A minibinder for an ASCH domain-containing protein

The target is an ASCH domain-containing protein, or one domain of it, with the sequence: MTSESTPPADFASLPWAEFGFPGPLRDQLVGAILDGSKTSTTGLVVDYEHEGEALPEAGDRLVVVDSDERPVVVIEVTGVRVVPLADVDLAHVVDEGEGDTSVAEWRAGHERFWHGEEVRRALEDPGFTVDDTTQVVLERFRLIADLRLDDRSDANTP

The starting binder has three helices and 82 residues: MSREEVLELLKERFEEYKERLIEEIDERVEARLSENPDPAEVYTHDQVKIIKRLFRLDKRRIERAEEGDDDALEALEEFYLP

In silico complex, binder last:
């Protein structure tokens, strides 16, 4: 990883990006962001609609926090695509940095989860299913500041 | 059981459910880091996002049930007290 960017002057005003729960998953995901292997993520359009949440937009900036809720990196959304599930491409899948090496592998895992009780309860739709036409949100982002490169930061000291 | 007793039990079951699911997520990630686990059994960021939303929805249902919403109470009982 090479960060030549100056940290944003006021990252404390940016919304947080909380990847995973604190613990091993967050540590893995944050590590992948920091080493450049994770530059994408996926969502369901219906999940955004159920929450009344706007889709991400290019230019959005977020502060990624670690398992101790300390700011570690600023990311910027670089692109958002809404596509049918059938159109998810290998580059997006690999760039999720979560270990999938084929679209088929990625899709099988996501479909098992999306057809599970947690999703159906969260969407309040006991018959929820996905298929080739299901609209997914493919988000790309990049690291724009590595906040760990400061020797000290009063924002990070209790 | 009184309504108050049911609600206290539901809160306990909700906390146990959250703890169990987070523990399962952590265990699968740790197994992956030390072995070659089946990738289909490892939770992703996308999946945890939806789980977090489910936790918020059930918390709101508990709050509504405390305020007298019987439909919220029934939904919680169906899942947590089958």
């Amino acid at each position: 990883m090479t960060s030549e960017s100056t940290p944003p002057a006021d990252f404390a005003s940016l919304p947080w990006a909380e990847f995973g729960f604190p613990g091993p998953l967050r540590d893995q995901l944050v590590g992948a962001i920091l080493d450049g292997s994770k530059t994408s993520t996926t969502g369901l359009v219906v999940d955004y609609e159920h929450e009344g949440e706007a889709l991400p937009e290019a230019g959005d900036r977020l502060v990624v926090v670690d398992s101790d809720e300390r700011p570690v990196v600023v990311i910027e959304v670089t692109g958002v695509r809404v596509v049918p599930l059938a159109d998810v491409d290998l580059a997006h899948v690999v760039d999720e940095g979560e270990g999938d090496t084929s679209v088929a592998e990625w899709r099988a895992g996501h479909e098992r989860f999306w057809h599970g009780e947690e999703v159906r309860r969260a969407l309040e739709d006991p018959g929820f299913t996905v298929d080739d036409t299901t609209q997914v949100v493919l988000e790309r982002f990049r690291l724009i500041a590595d906040l760990r490169l400061d020797d000290r930061s009063d924002a990070n000291t209790p | 059981m009184s309504r108050e007793e049911v609600l206290e039990l539901l809160k306990e079951r909700f906390e146990e459910y959250k703890e169990r699911l987070i523990e399962e997520i952590d265990e699968r990630v740790e197994a992956r880091l030390s072995e070659n686990p089946d990738p289909a059994e490892v939770y992703t960021h996308d999946q945890v996002k939806i789980i977090k939303r489910l936790f918020r929805l059930d918390k709101r249902r508990i709050e509504r049930a405390e305020e007298g919403d019987d439909d919220a109470l029934e939904a919680l009982e169906e899942f947590y007290l089958p």

The site on the target includes a loop carrying F21, a polar patch around T41 and H110, acidic D47 and E51, and a largely helical stretch from F113 to A122. Every effect on binding described here, like every structure, is computed rather than measured. Each variant is built on the best design so far and compared with it.

1. Y17N+D46E+Q47M is predicted to weaken binding. Binder D46, in the second helix, hydrogen-bonds to target T41, H110 and the T42 backbone; the longer glutamate merely rests against T42 and G43. Binder M47 adds contact with target H110, while N17 loses a marginal touch. The missing hydrogen bonds are a plausible cause.

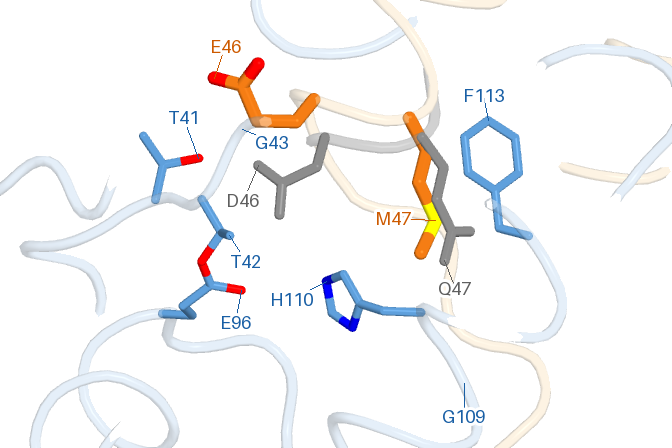
D46E+Q47M, with old side chains gray, new ones orange and target residues, including T41, T42 and H110, blue. These views use one predicted model apiece and draw its polar contacts as dashes; the discussion ignores those that don't recur across predictions.

2. K52A+F55W brings a predicted loss. Binder K52 hydrogen-bonds to the target backbone at E18 and G20 and lies against F21. Alanine cannot make those bonds and hardly reaches the ring. Binder W55 meets target F21 as phenylalanine does, apparently without compensating.

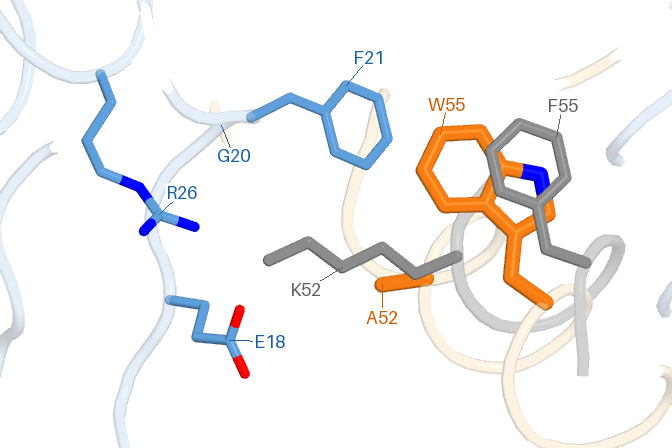
K52A+F55W beside target E18, G20, F21 and R26.

3. With A40S+H45N+R53K, computed binding goes up, and all three swaps are kept. Binder N45 preserves histidine's contacts and adds a hydrogen bond to the target G20 backbone. Where arginine forms a salt bridge with target D47 alone, binder K53 pairs with both D47 and E51 and hydrogen-bonds to H50. Binder S40 stays peripheral, so the added polar contacts seem the likelier explanation.

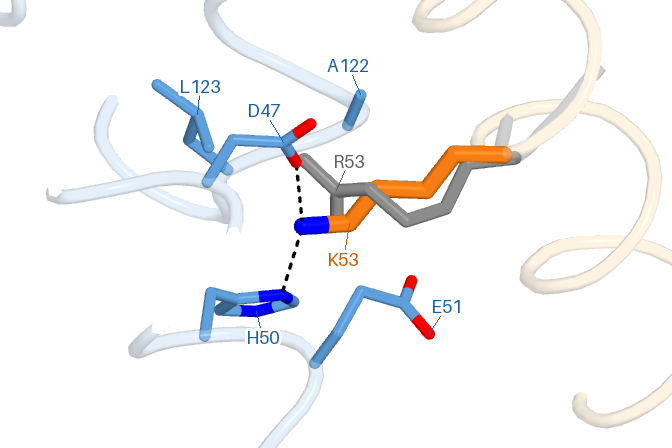
R53K among target D47, H50, E51 and A122.

4. S2E+R32F+T44S leaves predicted binding about the same and is set aside. Binder F32 gives up arginine's hydrogen bond to target Q28, and S44, lacking threonine's methyl group, only grazes target E98. Binder position 2 lies outside the interface. The lost contacts appear to matter little, or are offset elsewhere.

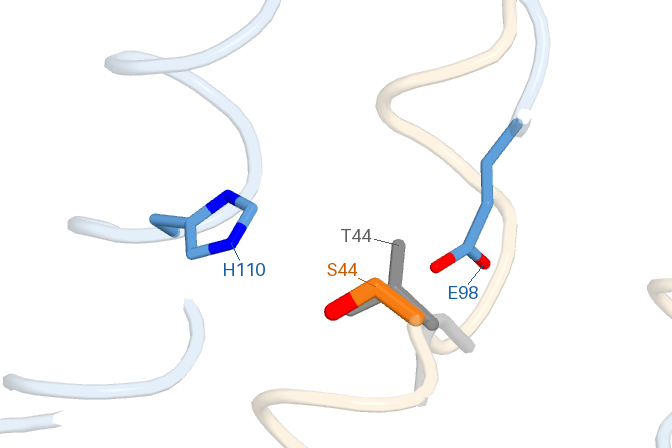
T44S near target E98 and H110.

5. I25V+V29H makes little predicted difference and is not retained. In the binder's first helix, the smaller V25 still reaches target F21. Binder H29 adds hydrogen bonds to target Q28 and the P24 backbone, but binder R32 loses its own bond to Q28, suggesting an even exchange.

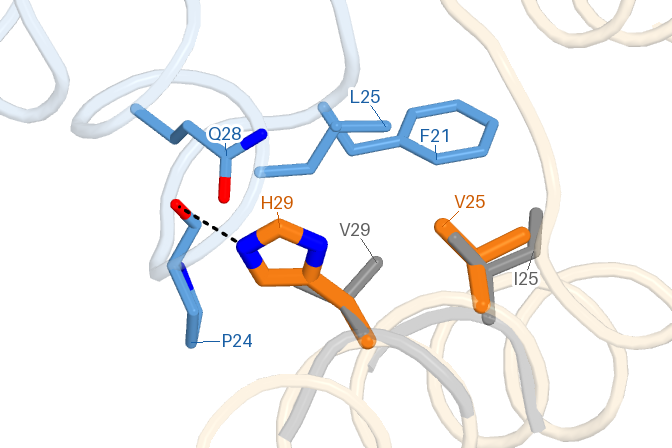
I25V+V29H beside target F21, P24, L25 and Q28.

6. P37I+I51L+A75S is predicted to strengthen binding and becomes the best design so far. Binder L51 stays against target F113 while trading F21 for E118. In the binder's third helix, S75 hydrogen-bonds to target R121 through both side chain and backbone, where alanine has no lasting contact. Either change could contribute; binder position 37 remains clear of the target.

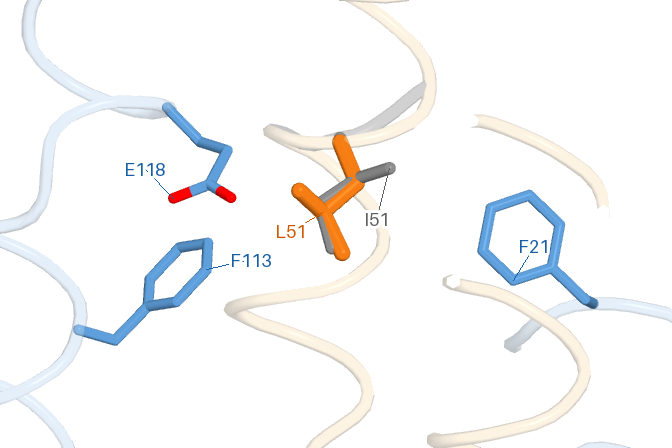
I51L among target F21, F113 and E118.

7. P39A+Q47M yields a predicted gain and is carried forward. In the binder's loop, A39 settles against target G99 and D100, whereas proline only brushes E105. Binder M47 gives up a hydrogen bond to the target G109 backbone but lies against H110 as well as F113, rings that suit a flexible, sulfur-containing chain. Q47M also occurs in variant 1, so its companions probably matter.

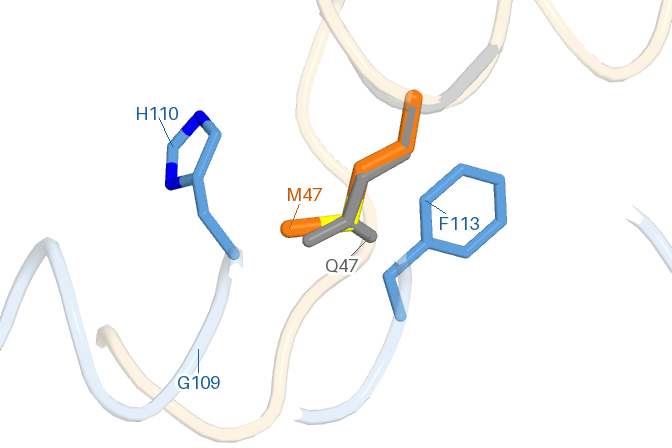
Q47M beside target G109, H110 and F113.

8. D38K+M47L is predicted to impair binding. Binder L47 keeps target F113 but loses H110, and K38 makes only a glancing new contact with target E105. A branched leucine may lack the reach to cover both rings.

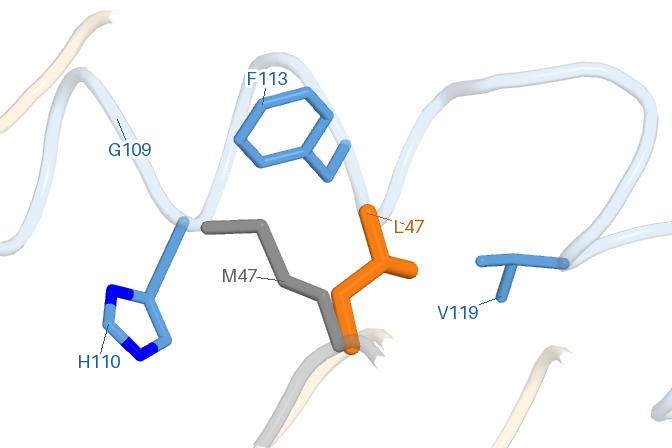
M47L near target H110, F113 and V119.

9. With D46Y+F79V, computed binding goes down. Binder Y46 spreads over more surface and hydrogen-bonds to target D47 and W114, but forfeits aspartate's bonds to T41, T42 and H110. Binder V79 still touches target R121, although binder S75 lets go of it. Together with variant 1, this suggests that the polar patch prefers a short carboxylate.

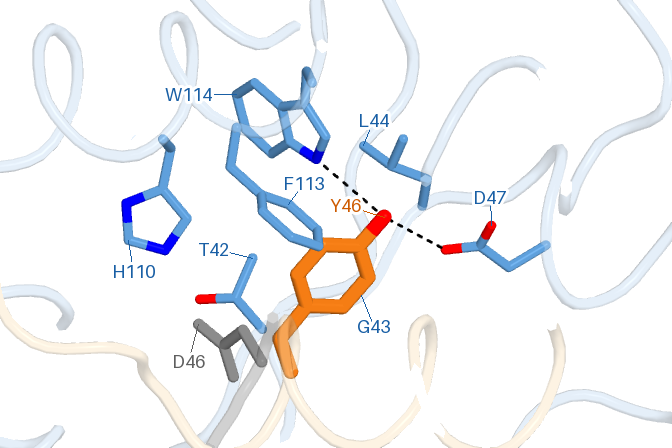
D46Y among target T42, D47, H110, F113 and W114.

10. V48A+R61G gives a predicted loss. Binder A48 still meets target G20 and F21, though with less nonpolar surface. Glycine at binder position 61 removes a salt bridge to target E124 and may loosen the helix. The bonds from binder S75 to target R121 also disappear, leaving several possible causes.

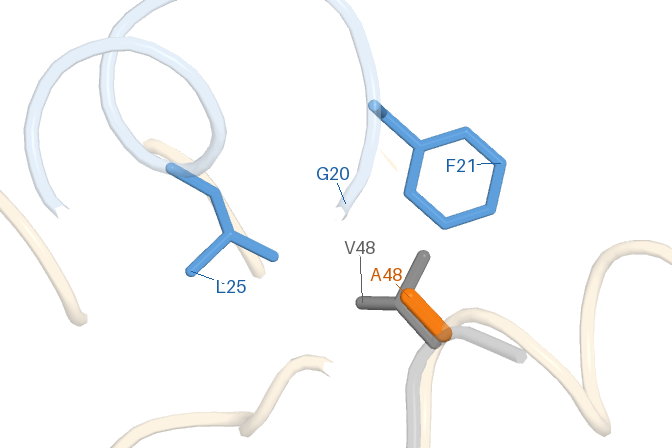
V48A beside target G20, F21 and L25.

11. Y17F+M47Q+L54K is predicted to weaken binding. Binder F17 lacks the hydroxyl that bonds to target E118, and binder Q47 no longer covers target H110. Binder K54 retains leucine's neighbours and gains a salt bridge to target E118, but brings its positive charge near R121, which may cancel the benefit.

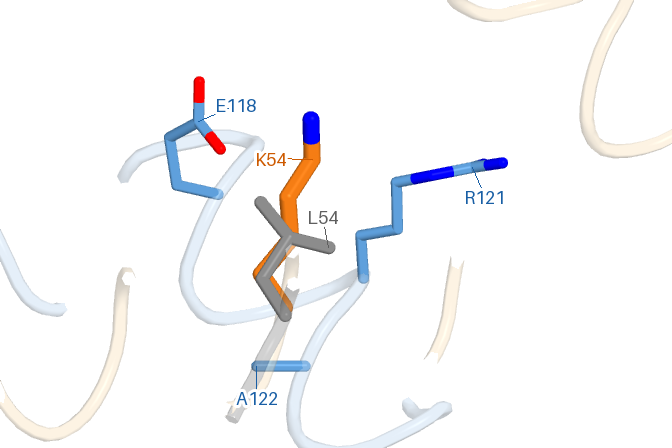
L54K among target E118, R121 and A122.

12. Computed binding holds about level with L10A+L21M+L51I, which is not adopted. Binder I51 returns from target E118 to F21, while binder M21 picks up E118 and position 10 stays out of contact. This hints that either leucine or isoleucine serves at binder position 51.

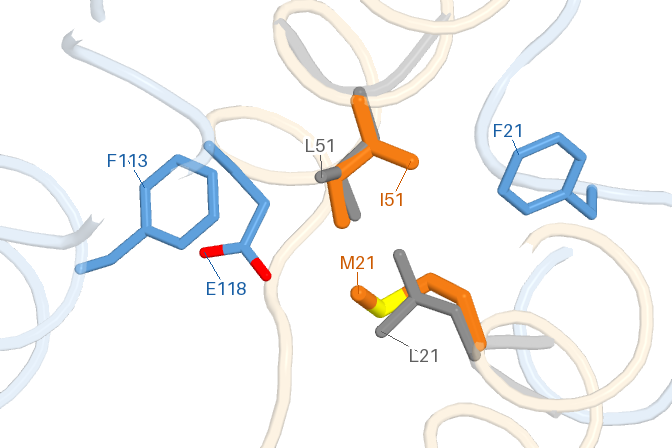
L21M+L51I near target F21, F113 and E118.

13. A39R+N45I+V48W produces a large predicted loss. Binder I45 cannot make asparagine's hydrogen bond to target G20, and bulky W48 shifts from target F21 toward E18 and F19. Binder D46 also loses its bond to the target T42 backbone. New salt bridges from binder R39 to target D100 and E105 do not rescue what looks like a disturbed central fit.

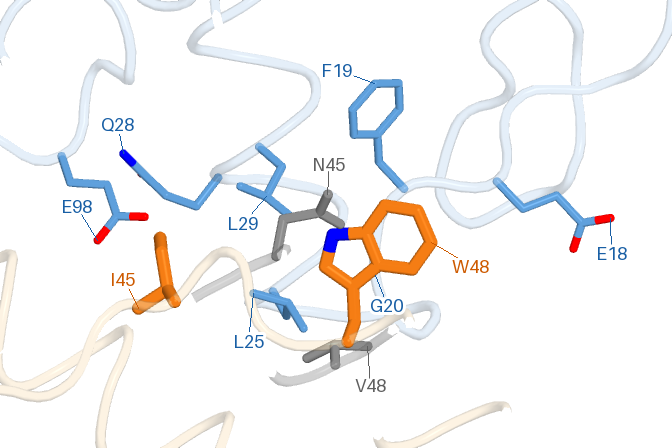
N45I+V48W near target E18, F19, G20 and L29, with the old binder laid onto the new pose.

14. L54H+L57N+D58L is predicted to impair binding severely. Binder H54 keeps target A122 but loses E118 and R121; binder N57 leaves A122 for target E51. Binder L58 cannot form aspartate's salt bridge to target R121. Inverting the polar and nonpolar pattern here probably mismatches the target helix.

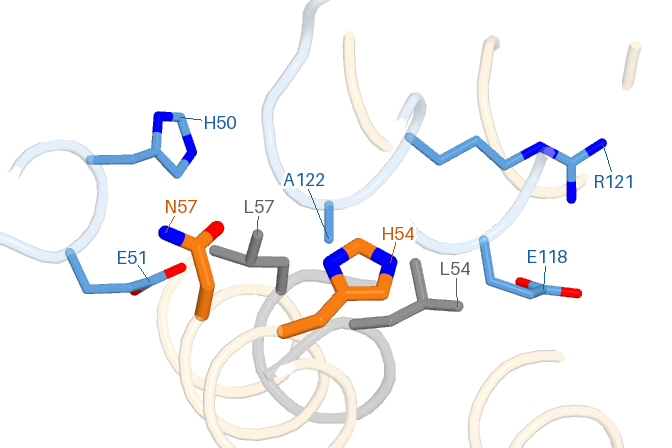
L54H+L57N among target E51, E118, R121 and A122.

15. A39Y+R61K lowers computed binding. Binder Y39 finds no steady partner where alanine fits against target G99 and D100. Binder K61 keeps the positive charge but scarcely reaches target E124, and the bonds from binder S75 to target R121 vanish. Either swap could be responsible.

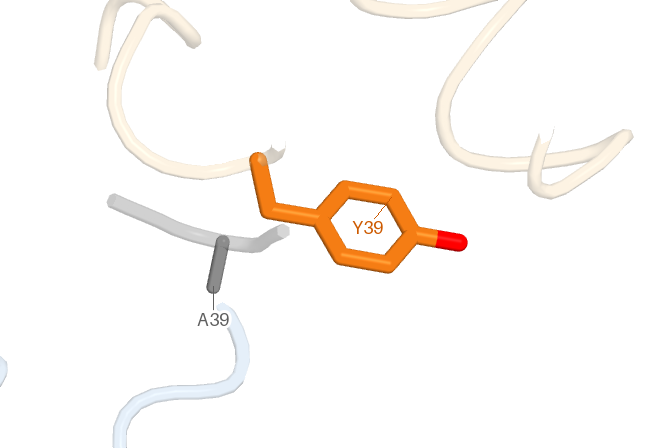
A39Y with the old binder laid onto the new pose and no target residue close enough to draw.

16. R32S+N36E+E67K has little predicted effect and is not kept. Binder position 32 loses a faint touch on target G99, while the other two positions make no lasting contact either way. Binder D46 loses its bonds to target T41 and T42, so the contacts do not readily explain the neutral result.

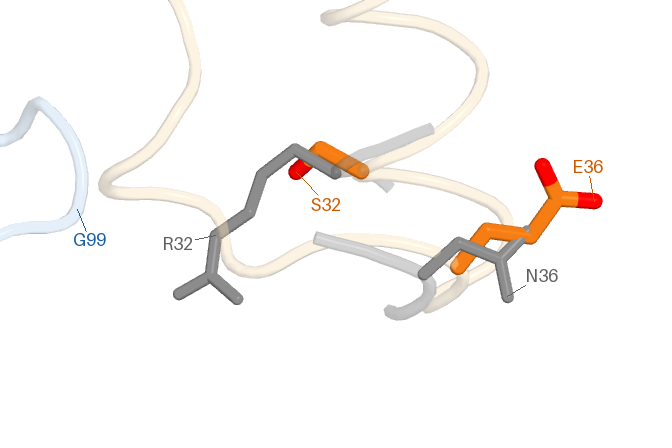
R32S+N36E near target G99.

The best design overall is variant 7, predicted to bind far more strongly than the start. It carries P37I+P39A+A40S+H45N+Q47M+I51L+R53K+A75S, giving the sequence: MSREEVLELLKERFEEYKERLIEEIDERVEARLSENIDASEVYTNDMVKILKKLFRLDKRRIERAEEGDDDALESLEEFYLP

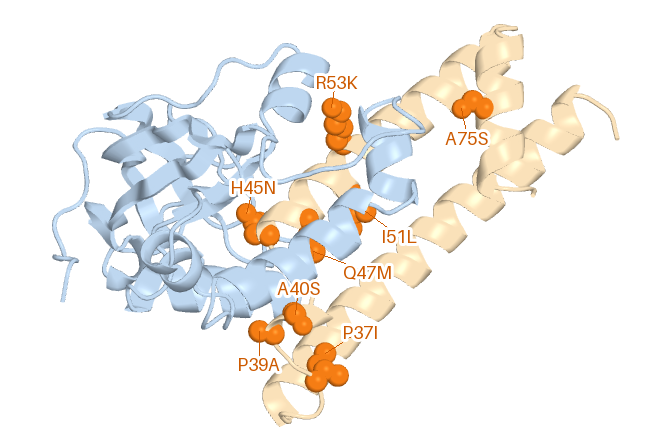
The final complex, with the target pale blue, the binder pale orange and side chains that differ from the start as orange spheres.

The predictions favor an interface carried by the binder's second helix, although swaps made in groups leave each residue's share uncertain. Its preferred polar side chains have the reach to match their partners: binder N45 and K52 for the target backbone around G20, binder D46 for the patch around target H110, and binder K53 for target D47 and E51. Further along, binder D58 and third-helix S75 engage target R121, and binder R61 pairs with target E124.

Between these, the predictions favor nonpolar binder side chains: flexible methionine at 47 across target H110 and F113, valine at 48 against target F21, leucine or isoleucine at 51, and leucines at 54 and 57 beside target A122. Small alanine suits binder loop position 39. They disfavor designs that enlarge binder D46, shorten K52, put bulky hydrophobic groups at 45 and 48, or make 54 and 57 polar, even when new contacts appear in exchange.